Client: What is the target, and where is its binding site?

Consultant: It is a glycoside hydrolase family 15 protein from Actinomycetes, possibly just one domain. The site is a mostly helical surface with adjoining loops. All structures and outcomes here are computed, and none is measured.

Client: The target sequence is: MLGRARPGHRPLRARPDPEPRLGRRRPARWRSARAQVRDFVETRCFSSVHQCYTRSADSSELDAAVLLGLLHGYARPGDPRMRATVDAVARELRHGPFVDRYSGEDGLRGSEGAFLACSFWLAECLARTGRLDEATALMDDLVGLANDVGLYGEEIDPATGAFLGNLPQGLSHLALISAARAIDSIAEAADG

The starting minibinder, with three helices, is: MSLEEEIGRALSEFIRALLSGSSRSRSAHDRLVRLLKSSDDPEYLIFADEVESAYRFFKRRRSR

Computed backbone of the complex, before any changes:
Amino acid sequence: MLGRARPGHRPLRARPDPEPRLGRRRPARWRSARAQVRDFVETRCFSSVHQCYTRSADSSELDAAVLLGLLHGYARPGDPRMRATVDAVARELRHGPFVDRYSGEDGLRGSEGAFLACSFWLAECLARTGRLDEATALMDDLVGLANDVGLYGEEIDPATGAFLGNLPQGLSHLALISAARAIDSIAEAADG
Amino acid sequence: MSLEEEIGRALSEFIRALLSGSSRSRSAHDRLVRLLKSSDDPEYLIFADEVESAYRFFKRRRSR
């Protein structure tokens, strides 16, 4: 009703199958992680994005997961609020190459850690909002830090570079791939 | 081991090789792409394109 339905969609009437034994294929581990991230963004972070937009640039409850809302296409690239949200995250949650999940410093950060996927989300958002040089520099920094013990799903202390704990490896890997693809595609189009 | 489990392991190997600058990154890339394309699942084929793009990003930066 909110304009979400697509033209040419299947008839709405559901019809039970004669053989409903295998309704769902078990998803790949990385596909399940992608689906979980999408569900999280749609149920939790979209409200946070709305609060950030409606409360102004001095929002007290900024959550880096709002970047996933931008990446999932909930905002258009030219939307001034999209750029303002990217600026707020980079200003309030970023420490060098690392991006904290929450401005409130709750339990997700660990003692002093950063959520590595958030850094890759920011890099992709920078690229998609016309800040390609900044996106590339951030990716270079993150990749350089990974050369020692790698991005194997562990948190890194932004002050020392030491690993602090464990993060879902799949989420960090997917975010890295998505950011690299976006930067490569945008750079390629700019060369054209 | 299922195709999905093989893909998950191949992905981890590919990311590790990319980040370490290992000479194994080409073979890890090729294995991951082959596994993704071995099914006709459109989501796997899309992901294979993403993997190829990411690999090009890392190759370009190393060659320059």

True or false: Ala54 to Ile with Phe58 to Val, in the binder's third helix, weakens predicted binding.

Consultant: True, it weakens. Both become beta-branched, which helices tend to dislike, but neither design docks convincingly, so contacts offer no explanation.

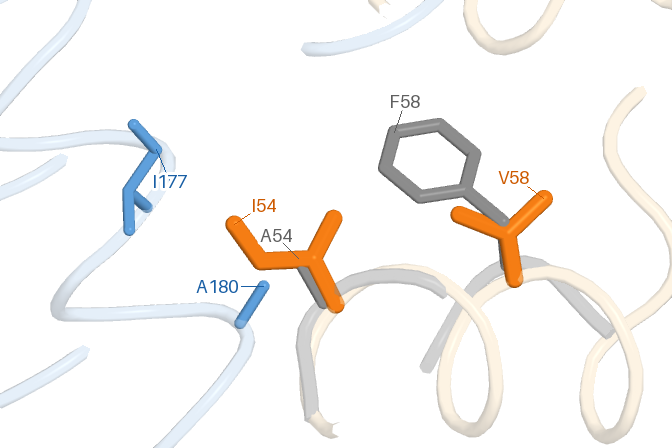
Ala54 to Ile and Phe58 to Val near target Ile177 and Ala180, overlaid on the new pose, with old side chains gray, new ones orange and target residues blue. In every panel, a dashed line is a polar contact in that particular model; some don't hold up in repeat predictions, and the text doesn't count them.

Client: Is predicted binding preserved with Leu11 to Ala in the first helix and Tyr44 to Phe in the third?

Consultant: No, it's reduced. Hydrophobic bulk and a hydroxyl go, but there is still no reliable pose to interpret.

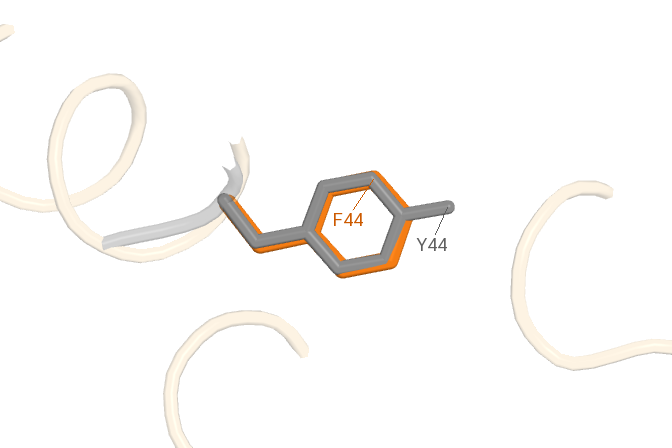
Tyr44 to Phe, overlaid on the new pose, with no target residue close enough to draw.

Client: Up, down or flat: what do Arg16 to Trp, Asp41 to Tyr and Phe47 to Tyr do to predicted binding?

Consultant: Down. Aromatics replace charges in the first helix and a loop, and the third helix gains a hydroxyl, yet placement stays uncertain. The start remains the working design.

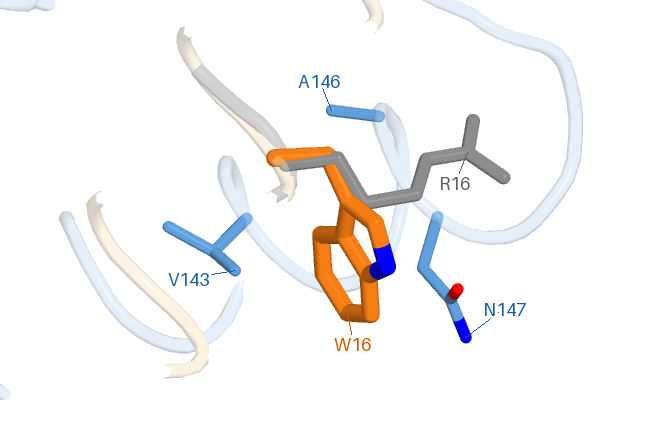
Arg16 to Trp, overlaid on the new pose near target Val143, Ala146 and Asn147.

Client: True or false: Glu4 to Asp, Leu19 to Val and Ser53 to Ala weaken predicted binding.

Consultant: False, it strengthens, and a credible pose appears. In the first helix, Asp4 meets target Ala28, while Val19 nestles against target Ala146, Leu151 and Tyr152. In the third, Ala53 touches target Arg181. Compact side chains may let the helices settle closer, though no single mutation can take credit. All three enter the working design.

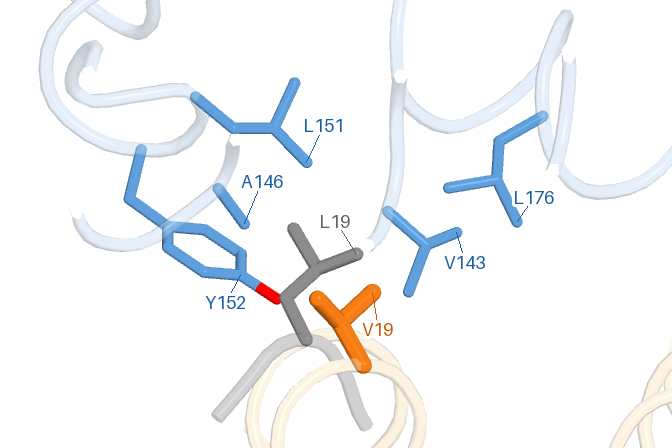
Leu19 to Val among target Ala146, Leu151 and Tyr152.

Client: Does modelled binding survive Arg16 to Gln with Arg60 to Tyr?

Consultant: No, it drops, and the pose becomes uncertain. In the working design, Arg16 lies against target Tyr152, and Arg60, in the third helix, forms salt bridges with target Asp184 and Glu188. Tyrosine cannot supply that charge, a plausible cost.

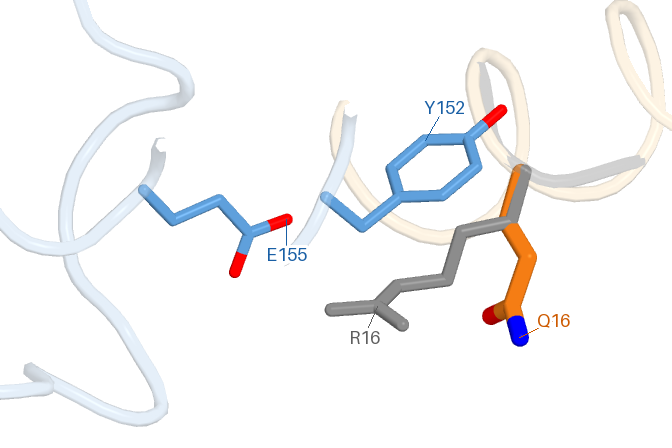
Arg16 to Gln, overlaid on the earlier pose near target Tyr152 and Glu155.

Client: Up, down or flat for predicted binding with Leu36 to Val and Phe47 to Val?

Consultant: Down, with no dependable pose. Leu36, in the second helix, has no lasting target contact, but Phe47 covers target Leu174 and Ile177. Valine may be too short to reach that hydrophobic patch.

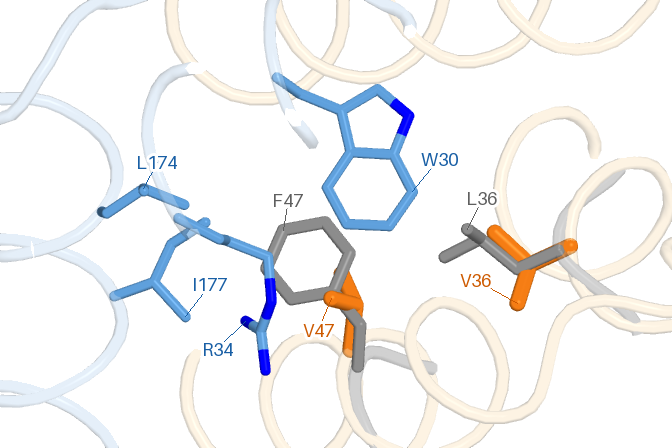
Phe47 to Val and Leu36 to Val, overlaid on the earlier pose with target Trp30, Arg34, Leu174 and Ile177.

Client: True or false: Ile7 to Asp with Arg60 to His lowers predicted affinity.

Consultant: True, and the docking becomes unreliable. Histidine is short and mostly neutral, so like tyrosine it probably cannot replace Arg60's salt bridges. Ile7 makes no regular target contact, but a charge there could disturb the binder's own packing.

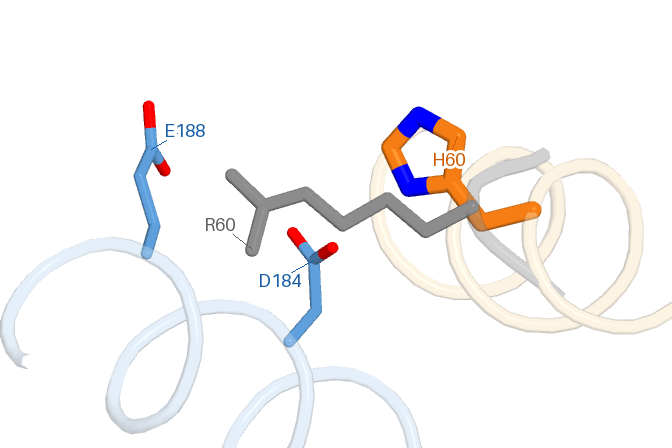
Arg60 to His near target Asp184 and Glu188.

Client: Is predicted binding preserved with Ile7 to Met and Ala54 to Phe?

Consultant: No, it falls sharply, leaving no trustworthy pose. Ile7 is off the interface, whereas Ala54 sits against target Ile177. A phenyl ring may not fit that space, so the working design keeps its alanine.

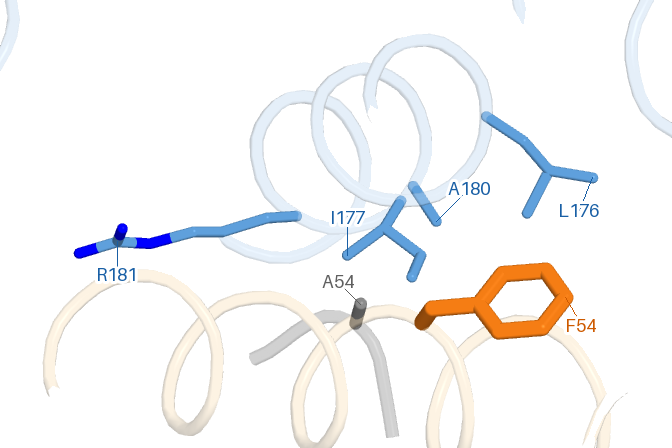
Ala54 to Phe near target Leu176, Ile177, Ala180 and Arg181.

Client: Which way does predicted binding go with Gly8 to Tyr and Ser12 to Thr, both in the first helix?

Consultant: Up. Neither old residue holds a contact, but now Tyr8 leans on target Arg29 and Trp30, and Thr12 on target His173. The pose shifts, adding a salt bridge from Asp4 to target Arg31 and contact between Arg61 and target Val143. The larger side chains plausibly fill empty space, and both are kept.

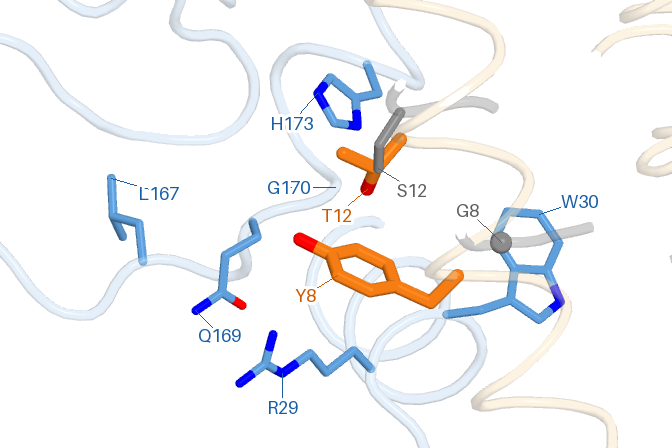
Gly8 to Tyr and Ser12 to Thr near target Arg29, Trp30 and His173.

Client: True or false: Ile15 to Val in the first helix with Glu50 to Tyr in the third weakens predicted binding.

Consultant: False, it strengthens. Ile15 touches target His173 and Ile177; Val15 keeps His173 and trades Ile177 for Leu151 and Tyr152. Tyr50 retains the glutamate's contact with target Arg181 and adds Ser178, perhaps thanks to its broad ring.

The binder shifts again: Leu11, Thr12 and Phe14 gain target Leu174, Pro168 and Ile177 respectively, while Asp4 leaves target Ala28, Trp30 and Arg31. This becomes the working design.

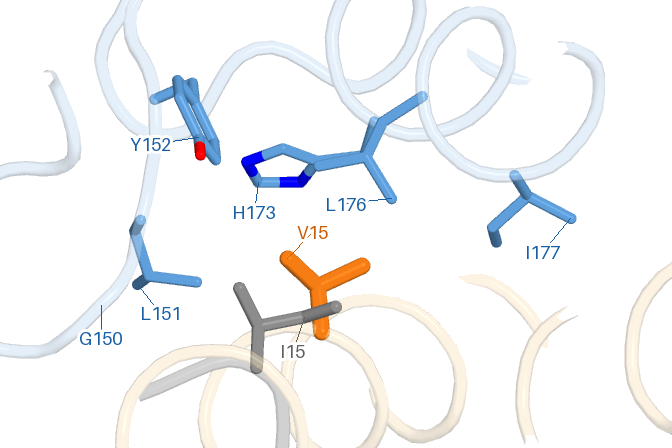
Ile15 to Val among target Leu151, Tyr152, His173 and Ile177.

Client: Is predicted binding preserved with Val15 to Ile and Val19 to Leu?

Consultant: No, it's greatly reduced. Ile15 swaps target Leu151 and Tyr152 for Ile177, and position 19 moves from target Gly150 to Val143, Ala146, Tyr152 and Leu176. The pose changes, Thr12 loses target Leu151 and Pro168, and Leu11 loses target Leu174. The extra bulk seems to push the first helix out of position, consistent with the earlier gains that included each valine.

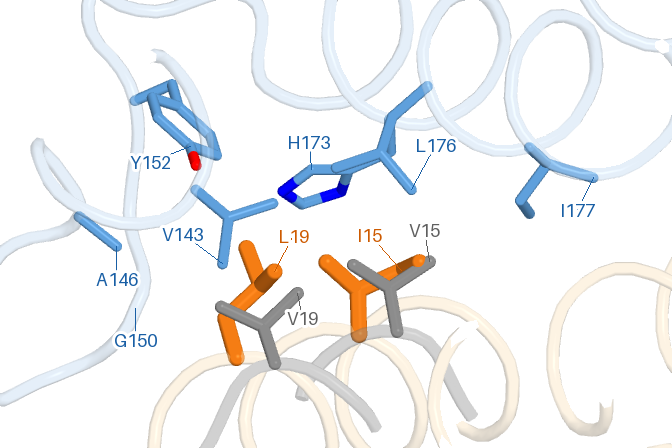
Val15 to Ile and Val19 to Leu near target Ala146, Gly150, Tyr152 and His173.

Client: Up, down or flat for predicted binding with Asp4 to Leu, Glu5 to Ala and Tyr50 to Val?

Consultant: Down, by a lot. Asp4's salt bridge, by now with target Arg34, disappears, as does Glu5's glancing touch on target Trp30. Val50 keeps target Arg181 but misses Ser178. Leu11 picks up target Ile177, apparently too little to offset the lost charge pair and ring.

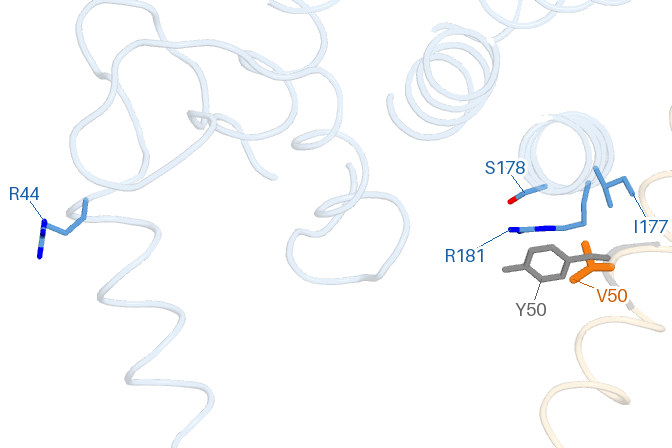
Tyr50 to Val near target Ser178 and Arg181.

Client: True or false: Phe14 to Arg, Ala54 to Met and Phe57 to Asp weaken predicted binding.

Consultant: True, severely, and no clear pose remains. Phe14 and Ala54 both rest on target Ile177, while Phe57, in the third helix, covers target Met139, Ala180 and Ile183. Charges probably suit these nonpolar surfaces poorly, and methionine may crowd position 54.

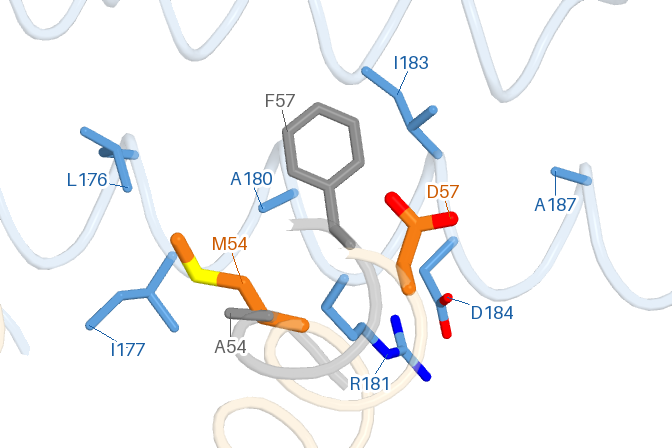
Phe57 to Asp and Ala54 to Met, overlaid on the earlier pose near target Ile177, Ala180 and Ile183.

Client: Does predicted binding hold with Arg56 to Lys and Phe57 to Ile?

Consultant: No, it drops steeply, and the placement turns doubtful. Arg56 forms a salt bridge with target Asp184. Lysine keeps the charge and isoleucine stays hydrophobic, so shape may matter: arginine's forked tip, phenylalanine's flat ring, or both.

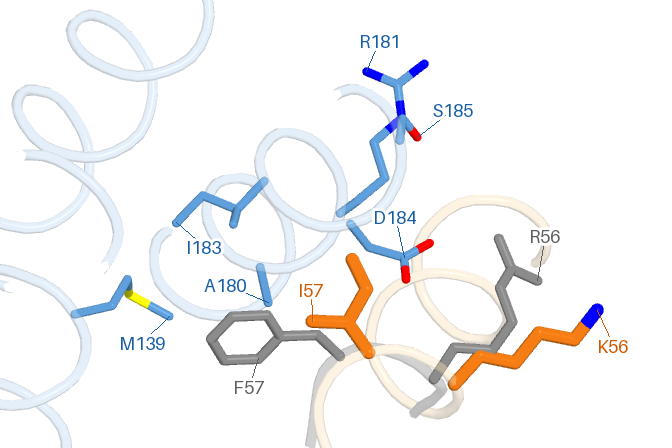
Arg56 to Lys and Phe57 to Ile, overlaid on the earlier pose near target Met139, Ile183 and Asp184.

Client: Up, down or flat for predicted binding with Arg9 to Glu and Leu18 to Val?

Consultant: Up, and both are kept. Neither first-helix position holds a target contact before or after, and Leu11 loses target Leu174, so the contacts don't explain the gain.

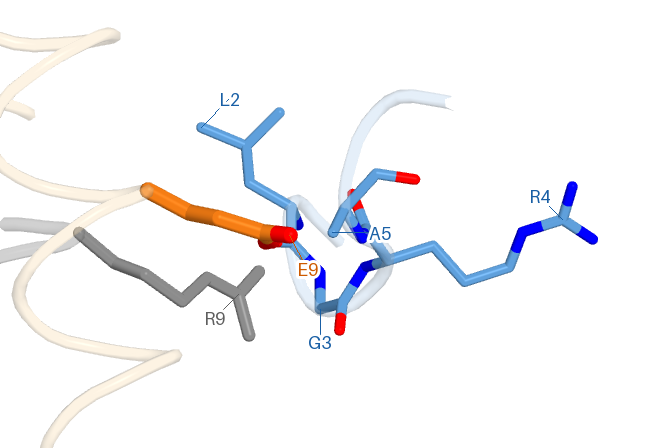
Arg9 to Glu near target Leu2, Gly3, Arg4 and Ala5.

Client: Which design is best overall?

Consultant: The one from that step, which is predicted to bind far better than the start, with a confident interface. It carries the new Asp4, Tyr8, Glu9, Thr12, Val15, Val18, Val19, Tyr50 and Ala53: MSLDEEIYEALTEFVRAVVSGSSRSRSAHDRLVRLLKSSDDPEYLIFADYVEAAYRFFKRRRSR

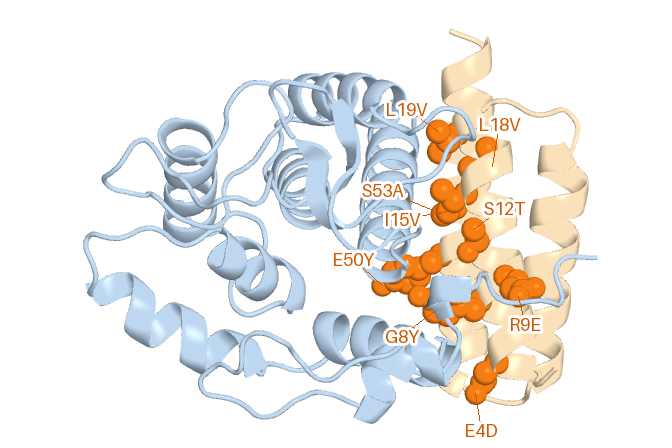
The final complex, with the target pale blue, the binder pale orange and side chains that differ from the start as orange spheres.

Client: So what does this target want from a binder?

Consultant: The predictions favor a hydrophobic center with charged edges, though every step combines mutations, so individual roles are inferred. Binder Phe14, Phe47 and a small Ala54 gather around target Ile177. Phe57 covers target Met139, Ala180 and Ile183, and Phe58 meets target Val143 and Leu176. Tyr50 and Ala53 rest on target Arg181.

Along the first helix, they favor Tyr8 against target Ala33 and compact Thr12, Val15 and Val19 against the target loops bearing Gly150, Leu151, Tyr152 and Pro168.

At the edges, binder Asp41 and Glu43 pair with target Arg38, and Asp41 also with Arg34, which Asp4 touches. Binder Arg56 pairs with target Asp184, Arg60 now with Asp191, and Arg61 and Arg64 with Asp140.

The predictions argue against extra bulk at binder positions 15, 19 and 54, giving up the rings at 14, 47, 50 and 57, and replacing the arginines at 56 and 60.